Engineer: Which surface of the target does this nanobody cover?

Analyst: A helical face of an antibiotic biosynthesis monooxygenase from Bacteroidota, where aromatic and aliphatic side chains lie among polar and charged ones. All structures and binding effects here are computed, and none is measured.

Engineer: The target sequence is MILRLVKMHFRAEETADFLIYFETIKAQIEKMPGIISLKLYQDEKDPNVLFTHSTWLNQSSLDNYRQSETFGKIWPNTKELFASEPMAWSLKLK

The starting nanobody is QVQLQESGGGLVQPGGSLRLSCAASGTDVSLDVLGWYRQAPGKERELVASIFDEDSIAYAESVEGRFTISRDNVKNTLYLQMNSLKPEDTAMYYCRDIFRRSWGQGTQVTVSS

Predicted structure:
Amino acid sequence: MILRLVKMHFRAEETADFLIYFETIKAQIEKMPGIISLKLYQDEKDPNVLFTHSTWLNQSSLDNYRQSETFGKIWPNTKELFASEPMAWSLKLK
Amino acid sequence: QVQLQESGGGLVQPGGSLRLSCAASGTDVSLDVLGWYRQAPGKERELVASIFDEDSIAYAESVEGRFTISRDNVKNTLYLQMNSLKPEDTAMYYCRDIFRRSWGQGTQVTVSS
């Protein structure tokens, strides 16, 4: 099981739009083979910092998503909203 | 090439209703995430409603319960039903194919007594 965390820092005027957009695309991502869960978290101190928290059966399932046409459409639209570079981690339970 | 054409805007009194339409060509509206944005004078453009399918719809809090997004896959057209309109809904309204990053030209909605 792989935990994927993505930290995103949005321009202040874009955050509300991303929250709505994420709710629309969440179901499309949740249909991907091997996904277990997908959640969005907002930083308590900076409302423009958001994290996606997704869990996947294995690294192959995550890699297949990241190479999918779905990801290729979602990510460029999301990147356009950032104030600074994102960070990402793929983690396994110890 | 994706082309989007909005229509249905106009002048309406507070509490009134309008239905916006967005005719699409060069894309299949059933395959993409689509949205309605608005821009009030002096403000940033904001997303007010988005749709992927009937089970994947989201609204801005300011319009939830009053606006309904829908699409007609046969006519390749996106709709926004706007009920209980308020003066703060006054804006230029744009449709967008979000996945293709394509914009329409906009239709003006003015809510005034």
């Amino acid at each position: 099981m792989i935990l994927r965390l993505v930290k995103m820092h949005f321009r202040a005027e874009e955050t509300a739009d991303f929250l709505i957009y994420f709710e629309t695309i969440k179901a499309q991502i949740e249909k991907m083979p091997g996904i277990i869960s997908l959640k969005l978290y907002q930083d308590e101190k900076d409302p423009n910092v958001l994290f996606t928290h997704s869990t996947w059966l294995n690294q192959s399932s995550l890699d297949n998503y990241r190479q999918s046409e779905t990801f290729g459409k979602i990510w460029p639209n999301t990147k356009e909203l950032f104030a600074s570079e994102p960070m990402a981690w793929s983690l396994k339970l110890k | 090439q994706v082309q989007l054409q909005e229509s249905g805007g106009g002048l309406v009194q507070p509490g009134g209703s309008l239905r916006l339409s967005c005719a699409a060509s060069g894309t299949d509206v059933s395959l993409d995430v689509l949205g309605w944005y608005r821009q009030a004078p002096g403000k940033e453009r904001e997303l007010v409603a988005s749709i992927f399918d009937e089970d994947s719809i989201a609204y801005a809090e300011s319009v939830e319960g009053r606006f309904t997004i829908s699409r007609d896959n046969v006519k390749n057209t996106l709709y926004l039903q706007m009920n209980s309109l308020k003066p703060e809904d006054t804006a230029m309204y744009y449709c967008r194919d979000i996945f293709r990053r394509s914009w329409g030209q906009g239709t003006q909605v003015t809510v005034s007594s």

Numbering runs sequentially along each chain, with no antibody scheme. How do they meet?

Analyst: The binder's Val33, Leu47 and Ile98 pack against the target's Tyr21. CDR2 runs along target residues Ile20 to Lys31, and CDR3 reaches the target's Lys73, Ile74, Asn77 and Glu80.

Engineer: The first candidate changes Phe52 to Ser in CDR2 and Phe99 to Tyr in CDR3. What happens?

Analyst: It scores far below the start. Both rings lay against the target's Gln28, with Phe99 also touching Lys73 and Ile74, and the candidate has no reliable pose. Serine removes a ring and tyrosine adds a hydroxyl, but their effects cannot be separated.

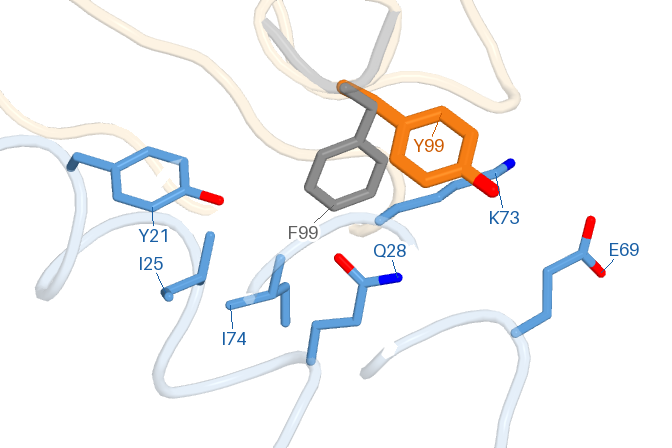
Phe99 to Tyr overlaid on the earlier pose near Gln28, Lys73 and Ile74, with the old side chain gray, the new one orange and target residues blue. Here and below, any dashes link polar atoms that lie close in one sampled model; the description keeps to bonds found in a majority of the models.

Engineer: What about Ile98 to Phe, in CDR3?

Analyst: That is predicted to impair binding greatly. Ile98 rested on the target's Tyr21, and with phenylalanine no dependable pose emerges. The larger ring may not fit the starting arrangement.

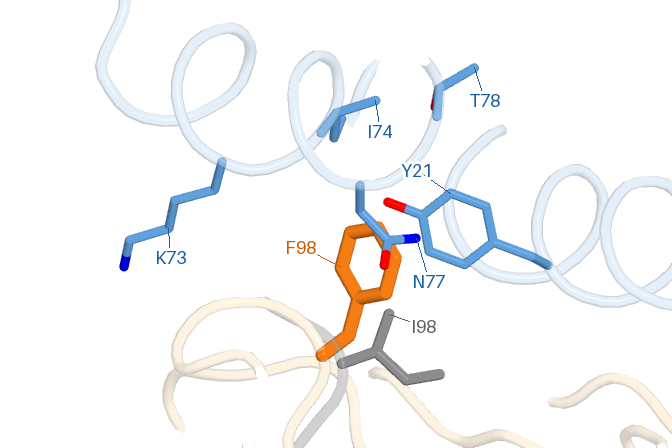
Ile98 to Phe overlaid on the earlier pose near target Tyr21, Ile74 and Asn77.

Engineer: And Ile98 to Phe together with Asp55 to Glu in CDR2?

Analyst: Again far inferior by the score, with an uncertain pose. Asp55 had no stable target contact, and lengthening it does not compensate for the change beside the target's Tyr21.

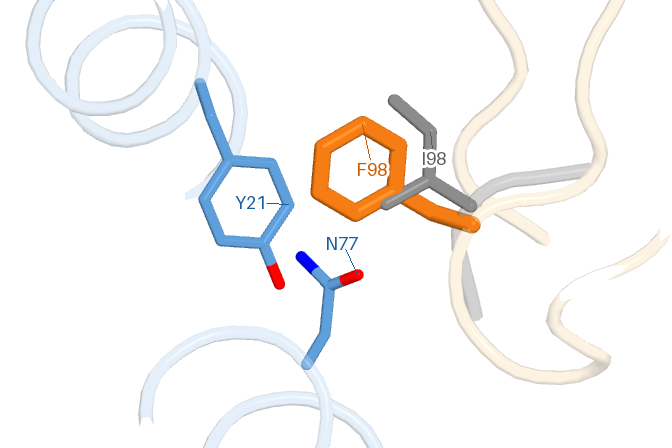
Ile98 to Phe overlaid on the earlier pose beside target Tyr21 and Asn77.

Engineer: How does Asp28 to Leu fare, in CDR1?

Analyst: Computed binding goes down. Neither side chain holds onto the target, yet the pose shifts. The binder's Phe99 gains packing on the target's Asn77 and Leu81, while Leu47 loses its hold on target Asp17 and Asp53 its salt bridge to target Lys31. The cost seems indirect.

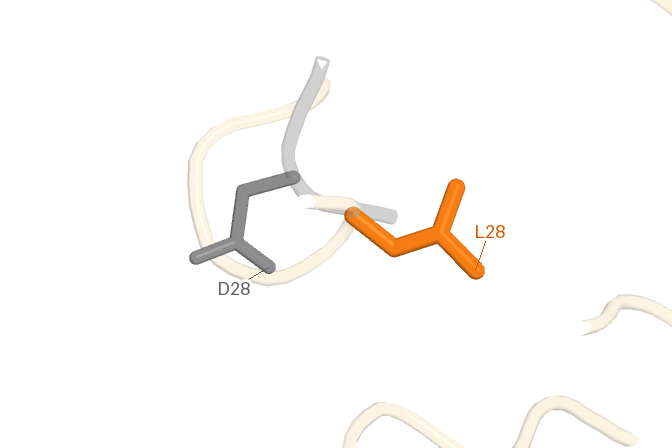
Asp28 to Leu, with the old binder laid onto the new pose and no target residue close enough to draw.

Engineer: Suppose we change Ser50 to Asn in CDR2 and Ile98 to Arg.

Analyst: The predicted effect is strongly negative, and the binder cannot be placed with confidence. Ser50 hydrogen-bonded to the target's Thr24, and Ile98 packed on Tyr21. Extra bulk at the former or charge at the latter could be responsible.

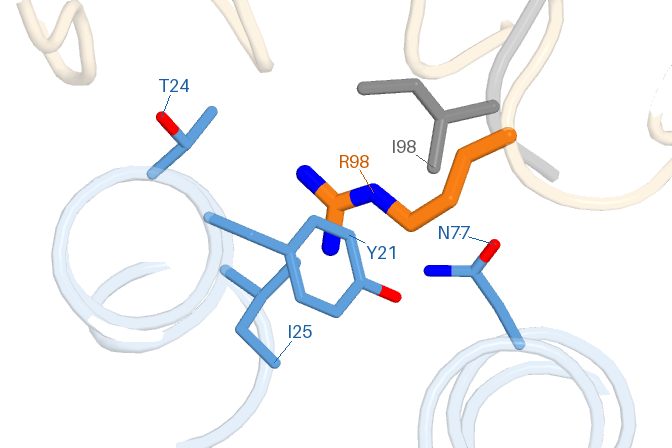
Ile98 to Arg overlaid on the earlier pose near target Tyr21, Thr24 and Asn77.

Engineer: What does Asp55 to Glu do alone?

Analyst: It scores far below the start. The charge is unchanged and Asp55 had no lasting partner on the target, so contacts do not explain why the pose becomes unreliable.

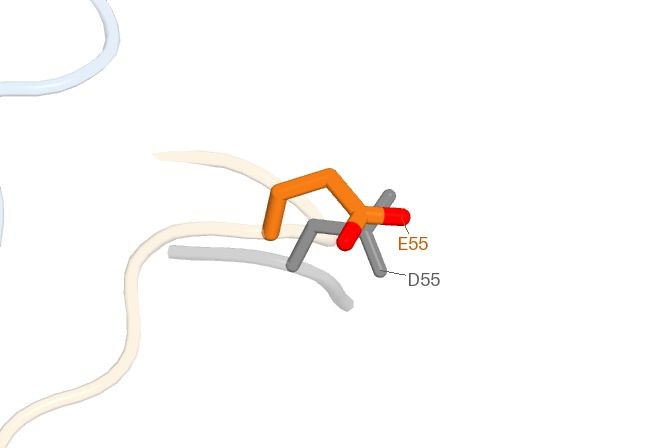
Asp55 to Glu overlaid on the earlier pose, with no target residue close enough to draw.

Engineer: Next, Ala58 to Gln in CDR2 with Arg96 to His in CDR3?

Analyst: Computed binding drops sharply, with no trustworthy pose. Ala58 sat against the target's Ile20 and Glu23, where glutamine may be crowded. Arg96 hydrogen-bonded to the target's Asn77, which the shorter histidine may not reach. Either could matter.

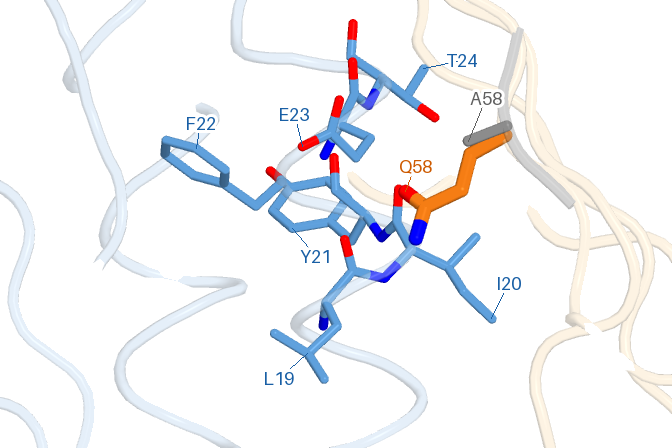
Ala58 to Gln overlaid on the earlier pose near target Ile20, Glu23 and Thr24.

Engineer: How about Val33 to Trp in CDR1 with Ile98 to Thr?

Analyst: The pair is far inferior by the score. Both original residues packed on the target's Tyr21, and Val33 also on Thr24. One becomes much bulkier and the other more polar, which plausibly spoils that patch, though the pose is too uncertain to tell.

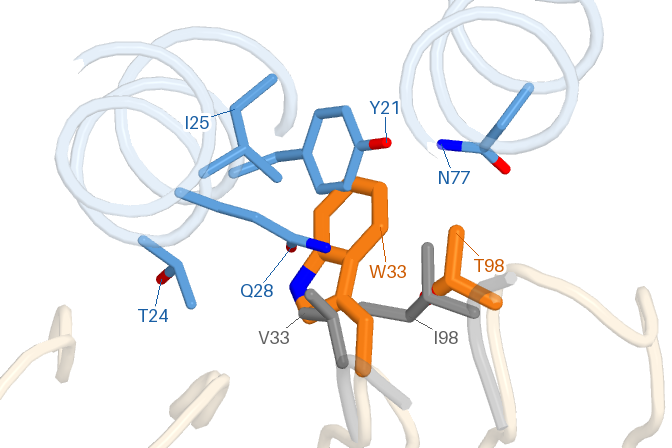
Val33 to Trp and Ile98 to Thr overlaid on the earlier pose near target Tyr21 and Thr24.

Engineer: And Tyr59 to Trp, in CDR2?

Analyst: It is predicted to impair binding severely. Tyr59 only grazed the target's Ile20, and that contact hardly explains why tryptophan leaves no convincing pose. The start is still the current lead.

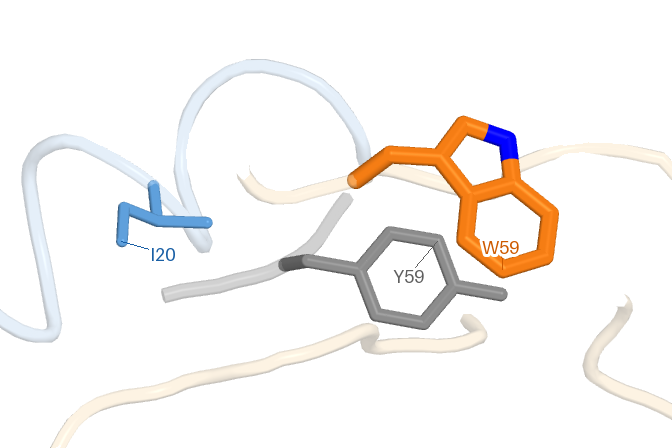
Tyr59 to Trp beside target Ile20.

Engineer: What about Phe52 to Trp with Ile98 to Phe?

Analyst: This candidate scores far above the start and becomes the current lead. Phe52 touched only the target's Gln28, whereas tryptophan also reaches Ile25 and Ile74, its broad ring spanning hydrophobic side chains from separate helical stretches. Phe98 keeps the packing on target Tyr21.

The binder's Asp53 and Ser56 gain hydrogen bonds to Gln28, and Ser56 packs on target Thr24. Near the target's Lys73, the binder loses both the Asp32 salt bridge and an unfavorable approach by the like-charged Arg100. Since Phe98 alone scored poorly, Trp52 seems to change its setting, but tryptophan is not tested alone. Both changes carry forward.

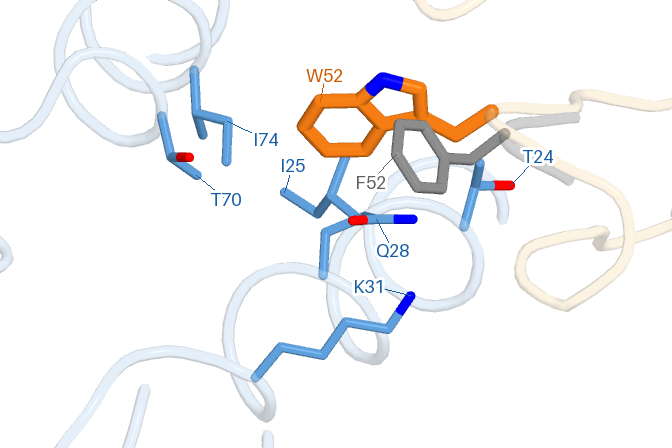
Phe52 to Trp near target Ile25, Gln28 and Ile74.

Engineer: From there, what does Ser30 to Arg do in CDR1?

Analyst: The predicted effect is large and negative. Neither residue keeps a target contact, and the only gain is the binder's Ala58 packing on target Thr24. The contacts leave this drop unexplained.

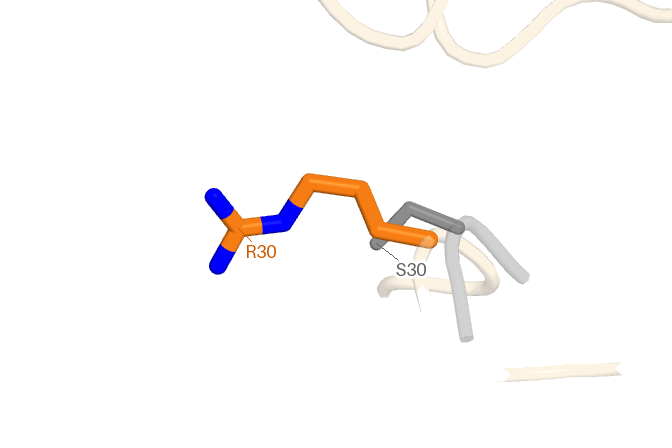
Ser30 to Arg, with no target residue close enough to draw.

Engineer: And Arg101 to Asn, in CDR3?

Analyst: That is predicted to improve binding, so it joins the current lead. Arg101 packed against the target's Glu80 and formed a salt bridge with it, while asparagine has no steady partner. The binder's Ala58 gains a backbone hydrogen bond to target Thr24. An exposed salt bridge can be worth little, and releasing this one may let CDR2 settle better.

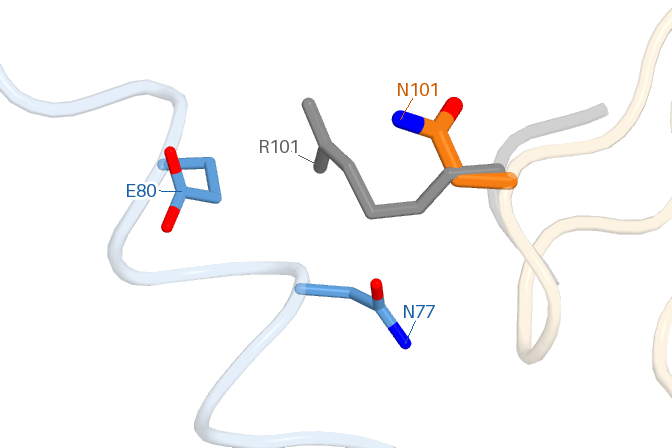
Arg101 to Asn near target Asn77 and Glu80.

Engineer: How does Phe98 to Asp fare with Phe99 to Trp?

Analyst: Computed binding goes down steeply. Asp98 merely brushes the target's Tyr21 and Asn77, where phenylalanine packed on Tyr21. Trp99 retains contact with target Lys73, adds Ile74 and hydrogen-bonds to Tyr21, but the binder's Ser50 and Ala58 lose their backbone hydrogen bonds to Thr24. A charge replacing hydrophobic packing is a plausible cause, though it is not isolated.

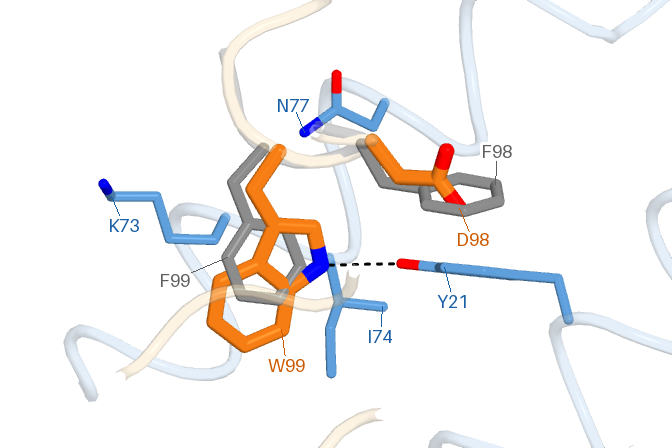
Phe98 to Asp and Phe99 to Trp near target Tyr21, Lys73, Ile74 and Asn77.

Engineer: What about Ile51 to Thr and Trp52 to Phe, both in CDR2?

Analyst: They score far below the current lead. Position 51 skims the target's Thr24 either way, but Phe52 keeps only Gln28, giving up Ile25 and Ile74. The binder's Ser56 loses its contacts and Ser50 its backbone bond to Thr24, while framework Glu44 gains packing on target Glu13. This fits a need for the larger ring, although Thr51 may contribute.

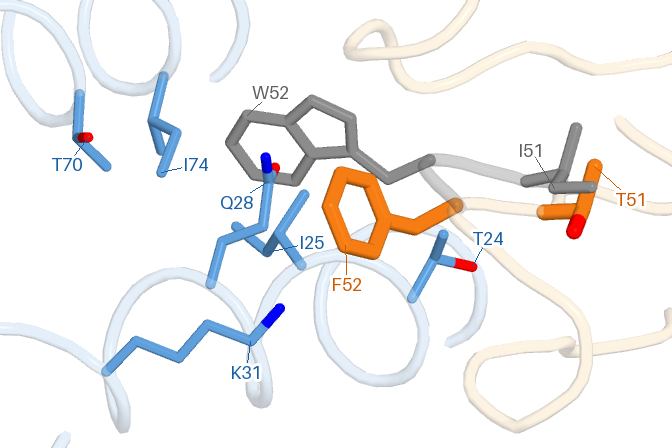
Ile51 to Thr and Trp52 to Phe near target Thr24, Ile25, Gln28 and Ile74.

Engineer: And Val33 to Leu?

Analyst: It is inferior by the score. Leucine keeps valine's contact with the target's Tyr21 and adds Thr24, and the binder's Asp32 regains its salt bridge to Lys73. However, Ser50 and Ala58 lose their backbone bonds to Thr24, so the longer side chain may be nudging CDR2 away.

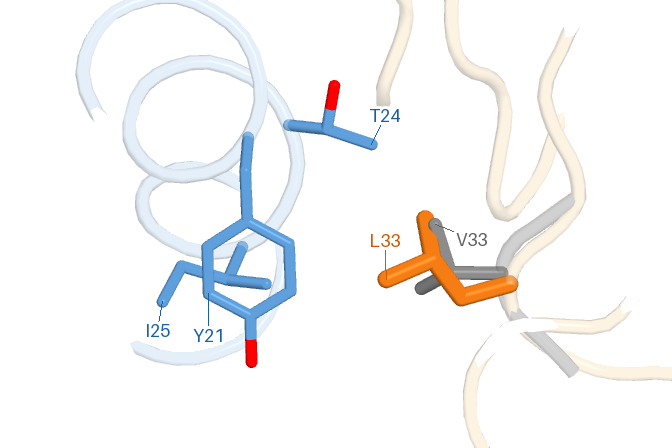
Val33 to Leu near target Tyr21, Thr24 and Ile25.

Engineer: Suppose we combine Leu31 to Lys in CDR1 with Asp55 to Glu.

Analyst: Computed binding is essentially unchanged, and neither change is kept. The binder's position 31 loses a faint contact with target Lys73. Asp55 grazed the target's Ala27 and Lys31, and the longer glutamate makes a salt bridge with that lysine. The effects may cancel or both be small. Glu55 scored far worse in the starting design, so its context seems to matter.

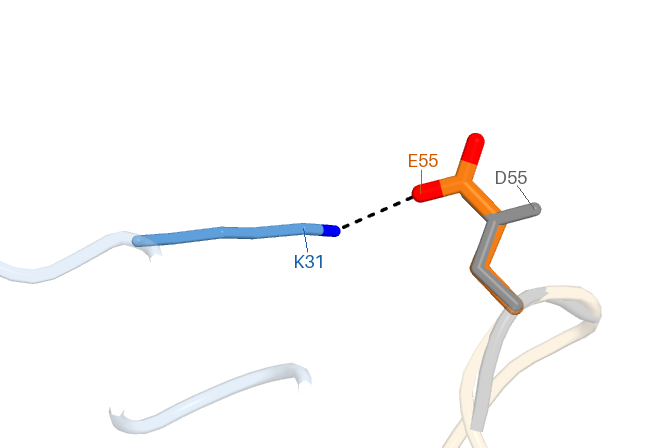
Asp55 to Glu beside target Lys31.

Engineer: What does Asp53 to Ser do, in CDR2?

Analyst: The predicted effect is strongly negative. Serine preserves the hydrogen bond to the target's Gln28 but cannot form the salt bridge to Lys31. The binder's Ser50 and Ala58 also lose their backbone bonds to target Thr24, and Ser56 its packing there, suggesting that this charge pair anchors the loop.

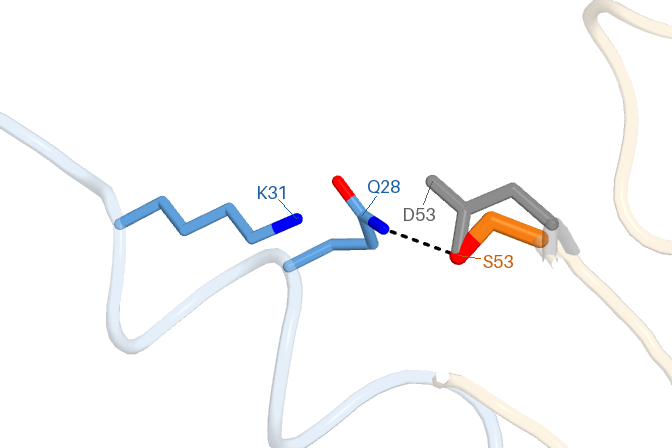
Asp53 to Ser near target Gln28 and Lys31.

Engineer: Which design is best overall?

Analyst: The one carrying Phe52 to Trp, Ile98 to Phe and Arg101 to Asn. It scores far above the start and has a confidently predicted interface.

Its sequence is QVQLQESGGGLVQPGGSLRLSCAASGTDVSLDVLGWYRQAPGKERELVASIWDEDSIAYAESVEGRFTISRDNVKNTLYLQMNSLKPEDTAMYYCRDFFRNSWGQGTQVTVSS

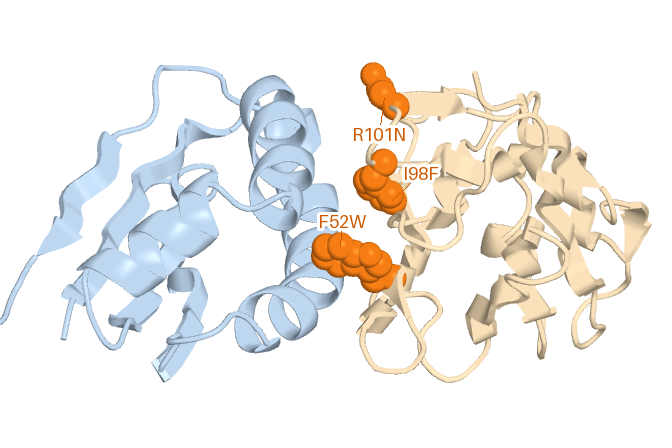
The whole final complex, with the target pale blue, the binder pale orange and side chains that differ from the start as orange spheres.

Engineer: So what does this target want from a binder?

Analyst: The predictions favor tryptophan at binder position 52, spanning the target's Ile25, Gln28 and Ile74, and aspartate at 53, paired with target Lys31. Small residues at 50, 56 and 58 fit along target Thr24. Around target Tyr21 they favor hydrophobic packing from Val33, Leu47 and Phe98, the last only alongside Trp52, while Phe99 rests on target Lys73. At 101, neutral asparagine is preferred to arginine.

They argue against more bulk at 33 or 59, losing the charge at 53 and, less certainly, polar residues at 98. Even positions off the interface, such as 28 and 30, can be sensitive. An added contact is no guarantee of higher computed binding, especially when CDR2 loses its backbone hydrogen bonds to the target's Thr24.